# Editing a nanobody against an actinomycete sterol-binding protein

The site on this sterol-binding protein from Actinomycetes posed a mixed chemical problem. Its largely helical surface placed acidic side chains, which are costly to remove from water, beside alanines and larger nonpolar residues. The binder, a 115-residue nanobody (VHH), had to accommodate both kinds of surface.

Target sequence: MATLEECRAALTQLTEDIAEDGAKINFDRSLSARIKDLDVVLKGRFENGAFSEIEEATDPAADIKLTLTSDDLVAMCAGELNAMKAMATGRLKLDASLGDMMKLRQLLK

Starting nanobody: QLQLVESGGGLVQAGGSMRLSCAASRNIEFNPVGWHRQAPGKQRELVAKITGSGTSYADSVKGRFTISRDNTKNTVYLQMNSLKVEDTAVYYCAAESGVTGKVYWGQGTQVTVSS

Predicted complex (target, then binder):
Amino acid sequence: MATLEECRAALTQLTEDIAEDGAKINFDRSLSARIKDLDVVLKGRFENGAFSEIEEATDPAADIKLTLTSDDLVAMCAGELNAMKAMATGRLKLDASLGDMMKLRQLLK
Amino acid sequence: QLQLVESGGGLVQAGGSMRLSCAASRNIEFNPVGWHRQAPGKQRELVAKITGSGTSYADSVKGRFTISRDNTKNTVYLQMNSLKVEDTAVYYCAAESGVTGKVYWGQGTQVTVSS
């Protein structure tokens, strides 16, 4: 079980990694991550090749919504859990428009 | 873009010690990070790596080199003890993104071990 601060750091790193390449395809979207085992929501935003600071929230509403455990967030960020495989096996729930899913696929390994 | 800057290289006597630093322009707590080296006329080789699951070392440096990180400074270190002339090389830091697969390289720092 990872801590909230570890999850905040992992999500920040994940968004920075994606935002760097996302600028090339004009990716401007809000993102939330519901960390199931910690019962918290973290939010941030991709904007013009940059990321916002990650903030704790009560409402998961966002353009892109993730639901996963604290350990799986950290593992995914560290390259120990592939995001596409995690979705296929039900470890990661990802809610996004079809167009946003296509854009994310271009940016992820 | 993630930038890596190595420092701490220079001239050292055989048997001596030296610590290299790899400073990152942003948080790399969860990035796999490796130290590589390239000696004159040789191919670049991985000498130490740190990941979430632990550390690993090339046989030629095991027991003498230690990789570590300080996440408050976004910095990864390579402590090199019991240096040999054969350790003379340019040392490079490399970080990998676990989500995109991109690899970022520093410019390198020269380490010269004299007898």

All structures and binding effects described here were computed, not measured. Residues are numbered sequentially along each chain, without an antibody numbering scheme.

In the starting model, the binder's CDR1 set F30 against target A9, A10, Q13, V74, C77 and A78, and paired R26 with target E16 and D17. CDR3 ran along target L14, D17 and E20 and reached the backbone of K109. This nanobody was the first working design.

## Trial 1: V99W

V99W, in CDR3, underperformed the working design in silico by a wide margin. Valine had rested against target L14 and D17 and shared a backbone hydrogen bond with target K109. The variant could not be placed reliably on the target, so its contacts were unknown. The indole may have been too large for this position.

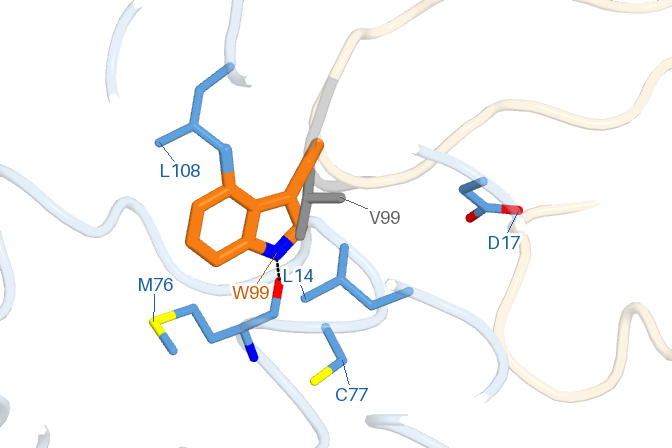
V99W near target L14, D17, M76, C77 and L108, with the old side chain gray, the new one orange and target residues blue. Throughout, dashed lines are the polar contacts of just the one model drawn; the description keeps to bonds found in a majority of the models.

## Trial 2: K102R

The CDR3 edit K102R outperformed the working design in silico and was carried forward. Lysine had formed a salt bridge with target E20, whereas arginine paired with target D21. Binder E96 also gained a salt bridge with target K109. Since the charge was unchanged, the benefit probably came from the reach and geometry of the guanidinium group.

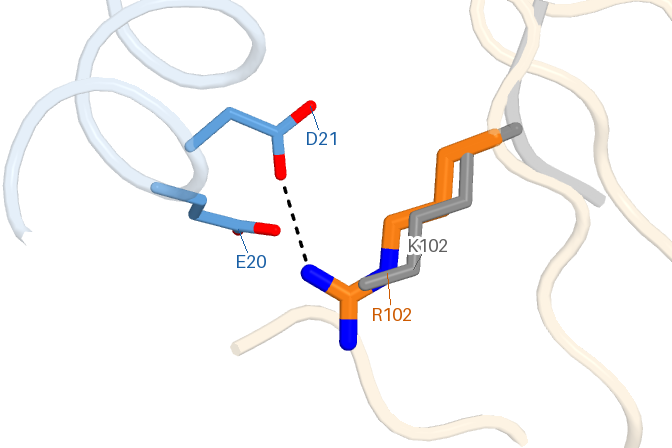
K102R beside target E20 and D21.

## Trial 3: G101I

With G101I in CDR3, the nanobody underperformed in silico. Glycine had only grazed target K109. Isoleucine packed against it and added a backbone hydrogen bond with target L107, while binder S97 gained one to K109. However, binder F30 lost target C77 and binder T100 lost target D17, suggesting that the branched residue disturbed the fit elsewhere.

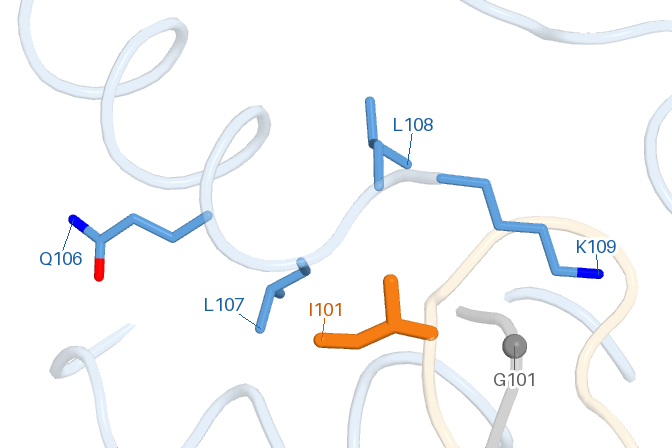
G101I with target Q106, L107, L108 and K109.

## Trial 4: S97N

S97N, also in CDR3, underperformed heavily in silico. Serine had hydrogen-bonded to target D17. Asparagine bonded to that residue's backbone and to target E20 and D21, and further hydrogen bonds appeared elsewhere. Meanwhile, binder R26 lost its salt bridge with target E16, and binder F30 and T100 lost packing on target C77 and D17, respectively. The new polar contacts apparently did not repay this rearrangement.

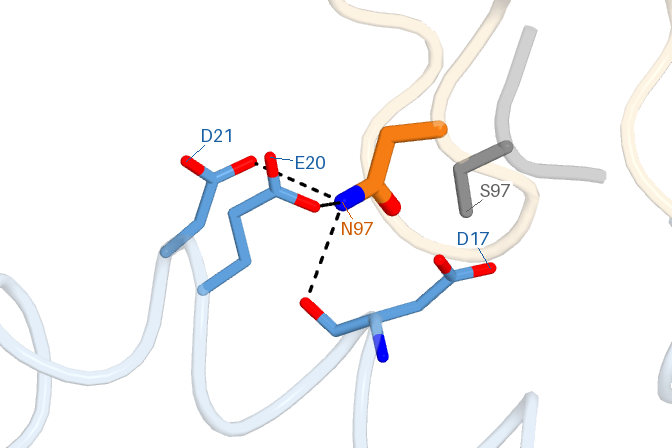
S97N among target D17, E20 and D21.

## Trial 5: E29P

In CDR1, E29P outperformed the working design in silico and was retained. The glutamate residue had made a backbone hydrogen bond to target Q13. Proline only brushed target A9 and Q13, but binder P32 gained packing against target A78. Proline may have steadied the loop, and removing a negative charge near an acidic surface may also have helped.

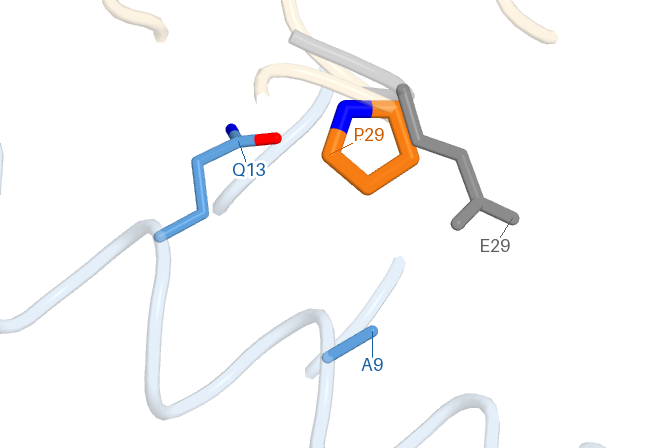
E29P next to target A9 and Q13.

## Trial 6: F30Y and G52L

Together, F30Y in CDR1 and G52L in CDR2 roughly matched the working design in silico and were not kept. Tyrosine preserved packing on target A9, A10 and V74 but gave up that on E6, Q13, C77 and A78. Leucine covered target V74, A75, A78 and E80, where glycine had scarcely reached E80. Among other shifts, binder R102 lost its salt bridge with target D21. Gains and losses may have cancelled.

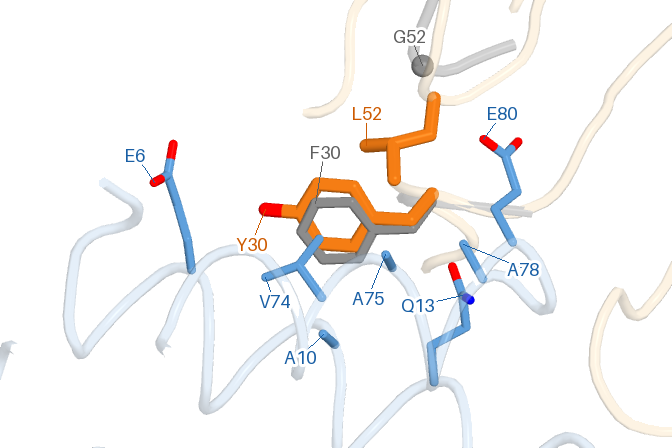
F30Y and G52L with target E6, A10, Q13, V74, A75, A78 and E80.

## Trial 7: R26L and G52Y

The combination of R26L in CDR1 and G52Y in CDR2 greatly underperformed in silico. Arginine had formed salt bridges with target E16, D17 and E20, whereas leucine held no lasting contact. Tyrosine added packing on target V74 and A78. Lost charge pairing was the likelier cause, although neither edit was tested alone.

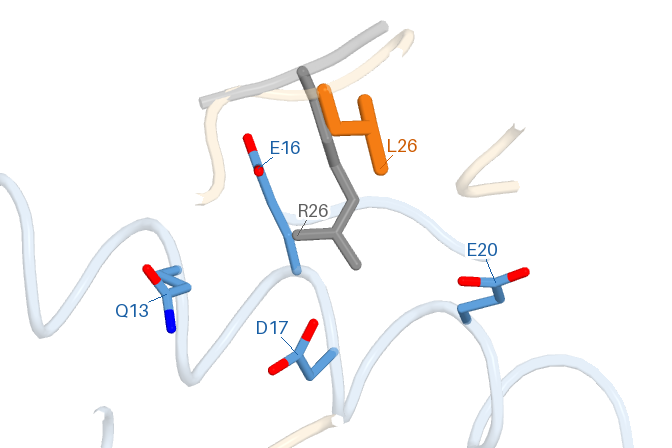
R26L near target Q13, E16, D17 and E20.

## Trial 8: N31S and Y104H

The combination of N31S in CDR1 and Y104H in CDR3 outperformed the working design in silico, and both edits were carried forward. Serine kept the hydrogen bond to target Q13 and histidine the one to target E20, while each shed its predecessor's packing on the same partner. Smaller polar groups may have made these bonds at less cost, but the contacts did not clearly explain the gain, and neither edit could be credited alone.

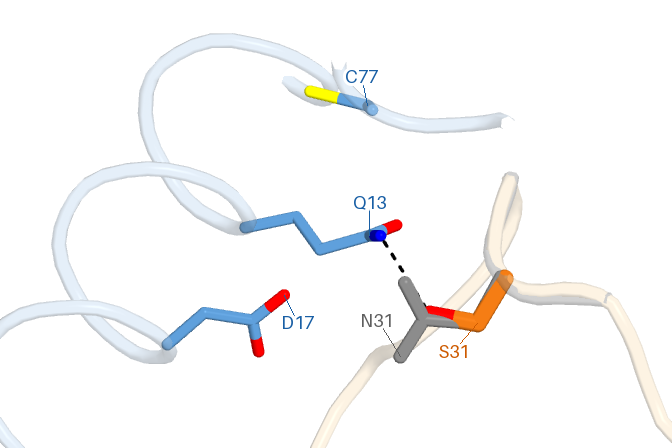
N31S with target Q13, D17 and C77.

## Trial 9: F30Y

On its own, F30Y performed about level with the working design in silico and was not adopted. Tyrosine hydrogen-bonded to the backbone of target E6 and traded packing on target E6 and Q13 for A78. The ring still lay against target A9, A10, V74 and C77, so the patch seemed to tolerate a hydroxyl without rewarding it.

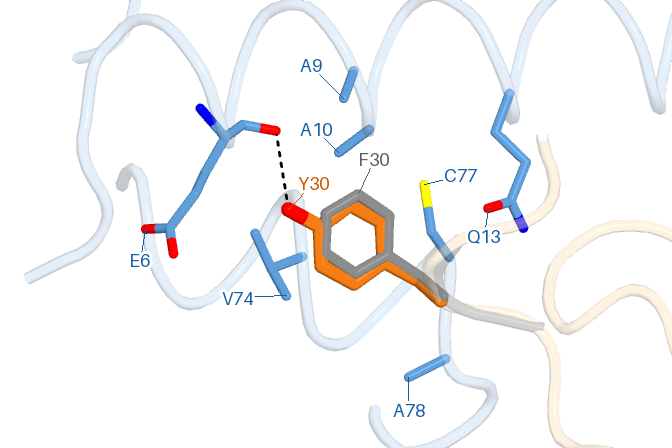
F30Y among target E6, A9, A10, Q13, V74, C77 and A78.

## Trial 10: I28L

The CDR1 edit I28L made little difference in silico and was set aside. Isoleucine had skimmed target Q13, and leucine skimmed both Q13 and D17, while binder F30 lost its packing on Q13. Both isomers appeared peripheral to the interface.

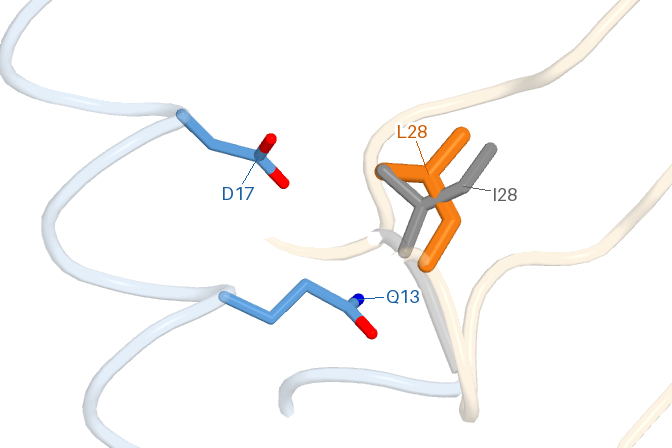
I28L beside target Q13 and D17.

## Trial 11: N27S and G52K

N27S in CDR1 with G52K in CDR2 came out about even in silico, leaving the working design unchanged. Serine, like asparagine, lay at the fringe of target Q13 and E16. Lysine packed against target V74 and A78 without forming a salt bridge to nearby E80. Binder F30 lost target E6 and binder P32 lost target A78, possibly offsetting the added packing.

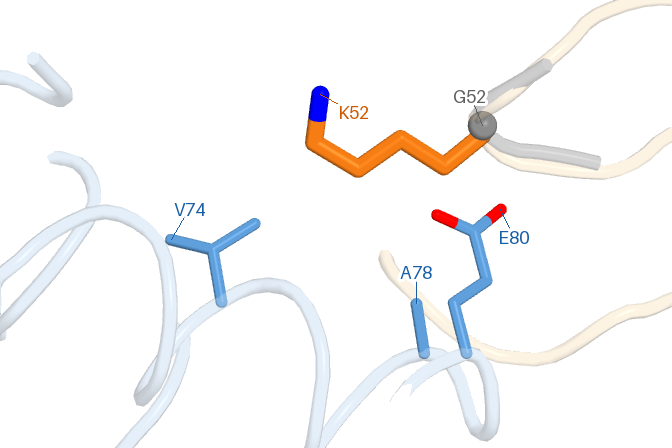
G52K near target V74, A78 and E80.

## Trial 12: V99L and R102E

The paired CDR3 edits V99L and R102E underperformed in silico. Leucine retained valine's contacts with target L14, I18 and K109 and extended to M76 and L108. Glutamate lay against target D21, replacing a salt bridge with like charges. Binder T100 gained a hydrogen bond to that aspartate, but binder F30, P32 and S97 lost some packing. Charge repulsion was a plausible cause, though the leucine could have contributed.

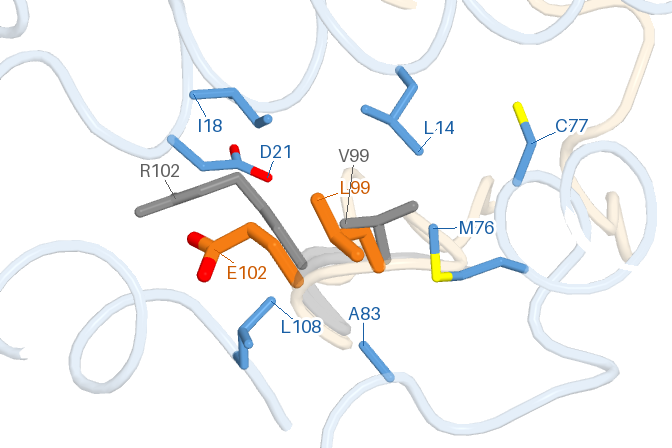
V99L and R102E with target L14, I18, D21, M76 and L108.

## Trial 13: G98H

G98H, in CDR3, was on a par with the working design in silico and was not retained. Glycine had made only glancing contacts. Histidine packed against target A78 and G79 and hydrogen-bonded to the A78 backbone. Binder F30 lost target E6 and V74, and binder P32 lost target A78, so CDR3 seemed to gain at the expense of CDR1.

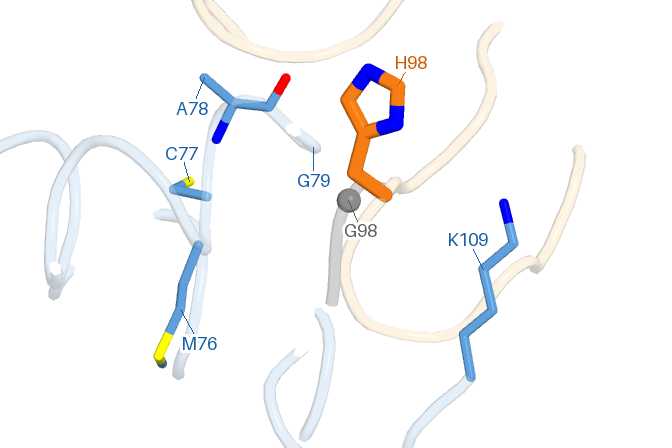
G98H with target M76, C77, A78, G79 and K109.

## Trial 14: I28T

I28T left performance in silico essentially unchanged and was not kept. Threonine, like isoleucine, hardly met target Q13. Together with the leucine result, this suggested that the site was insensitive to modest changes of shape or polarity here.

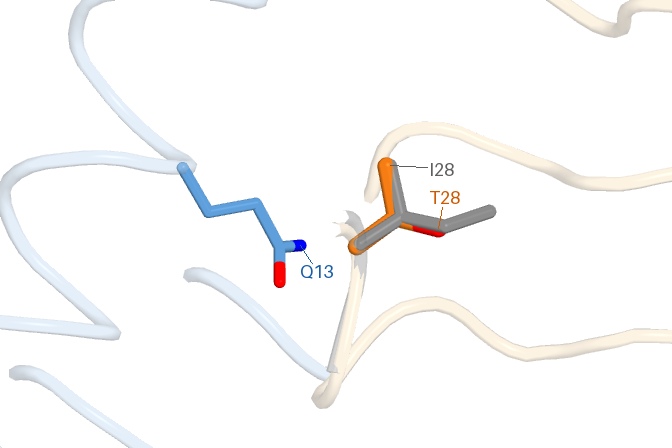
I28T beside target Q13.

## Trial 15: G98E and R102Y

A variant carrying G98E and R102Y in CDR3 underperformed severely in silico. No dependable binding geometry emerged, so contacts could not explain the result. The edits removed the arginine that had paired with target D21 and put a carboxylate where glycine had lightly met the target. Either change could have been unfavorable on this acidic surface.

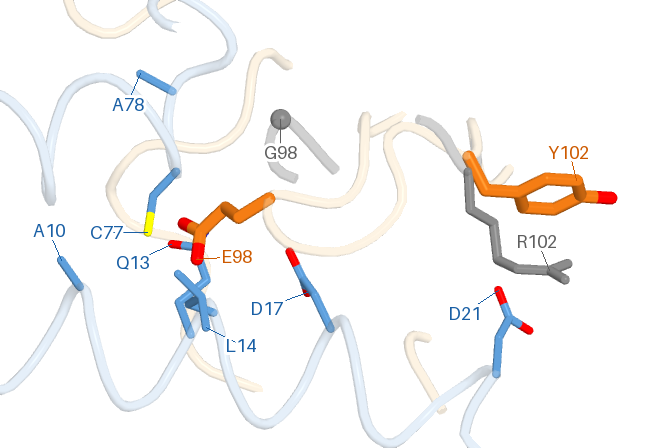
G98E and R102Y laid onto the working design's pose, with target Q13, L14, D17, D21, C77 and A78.

## Trial 16: S53R

The CDR2 edit S53R roughly tied with the working design in silico and was not adopted. Serine had made a backbone hydrogen bond to target E80, while arginine packed against that residue and formed a salt bridge. The ion pair may have been worth little more than the bond it replaced.

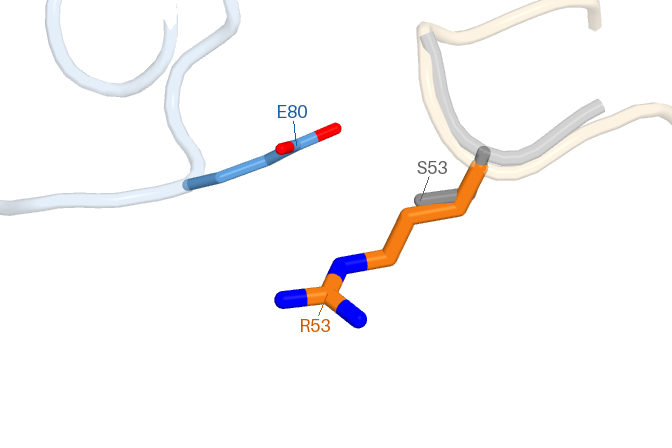
S53R beside target E80.

## Trial 17: F30L and V99L

F30L combined with V99L strongly underperformed in silico. Binder L30 reached target A78 but lost phenylalanine's packing on target E6, A9 and Q13. Binder L99 kept valine's contacts and added target L108. Binder R26 and T100 lost packing on target D17 and I18, respectively. Losing the broad ring may have mattered, but V99L appeared in both this trial and trial 12 and was never isolated.

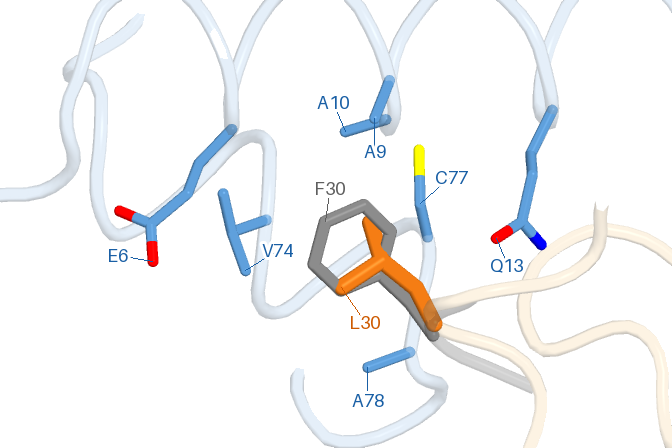
F30L among target E6, A9, A10, Q13, V74, C77 and A78.

## Trial 18: F30W and T100V

With F30W in CDR1 and T100V in CDR3, the design underperformed in silico by a large margin. Tryptophan covered much the same patch as phenylalanine, exchanging packing on target Q13 for A78. Valine kept threonine's contact with target I18 but lost D17. These modest changes did not explain the size of the drop. The larger ring, the missing hydroxyl beside an aspartate, or both may have been responsible.

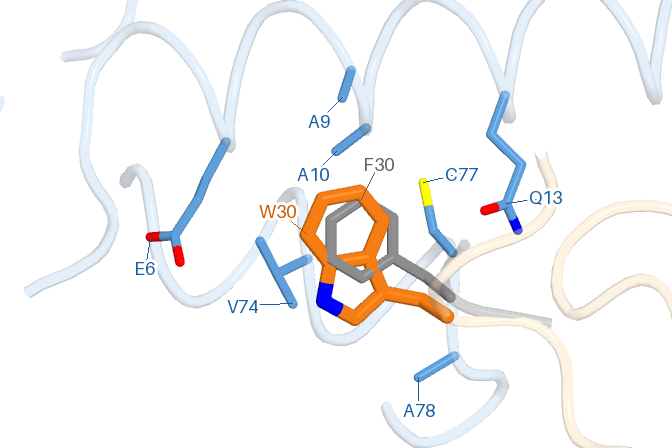
F30W among target E6, A9, A10, Q13, V74, C77 and A78.

## Trial 19: G52L

G52L alone performed much like the working design in silico and was not kept. Leucine packed against target V74, A78 and E80, well beyond glycine's reach, but binder P32 lost target A78 and binder F30 lost packing on target Q13. As with lysine, the side chain appeared to redistribute contact without net benefit.

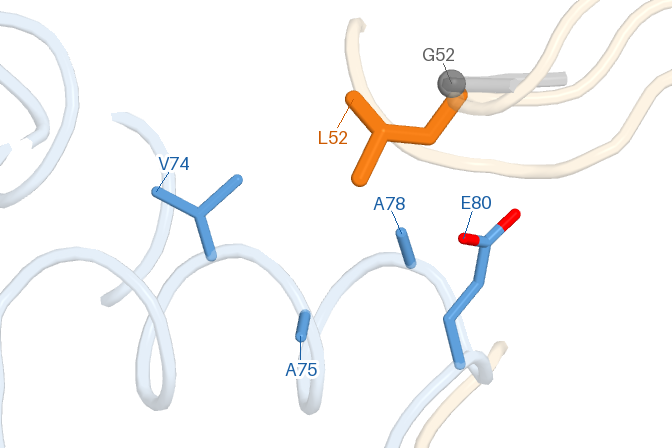
G52L near target V74, A75, A78 and E80.

## The design with E29P, N31S, K102R and Y104H

The best design overall carried E29P, N31S, K102R and Y104H. It far outperformed the starting nanobody in silico, and its interface was predicted with confidence.

Final nanobody: QLQLVESGGGLVQAGGSMRLSCAASRNIPFSPVGWHRQAPGKQRELVAKITGSGTSYADSVKGRFTISRDNTKNTVYLQMNSLKVEDTAVYYCAAESGVTGRVHWGQGTQVTVSS

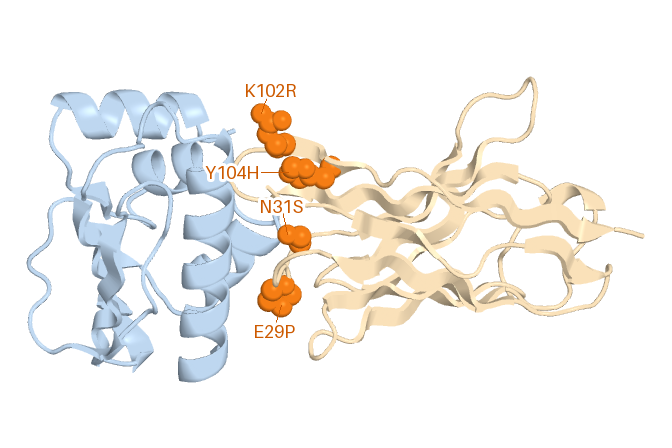
The whole final complex, with the target pale blue, the binder pale orange and the side chains changed by E29P, N31S, K102R and Y104H as orange spheres.

## What the target wants from a binder

The predictions favored positive charge along the target's acidic helix, with binder R26 facing target E16, D17 and E20, and binder R102 facing target D21. Compact hydrogen-bonding residues accompanied them: binder S31, S97 and H104 met target Q13, D17 and E20, respectively. Binder E96 paired with target K109.

Nonpolar contact centered on binder position 30, where phenylalanine or tyrosine suited the patch around target A9, A10, V74 and C77. Binder V99 packed on target L14 and I18 and bonded to the K109 backbone, while binder T100 spanned target D17 and I18. Proline was preferred to glutamate at binder position 29 despite making little contact.

The predictions argued against tryptophan at binder position 99, asparagine at 97 and isoleucine at 101. Paired edits cautioned, less directly, against removing either arginine, placing leucine or tryptophan at 30, or introducing V99L or T100V. Added contacts at binder positions 52, 53 and 98 brought no computed advantage, so the predictions favored preserving the existing fit and charge pairing over enlarging the interface.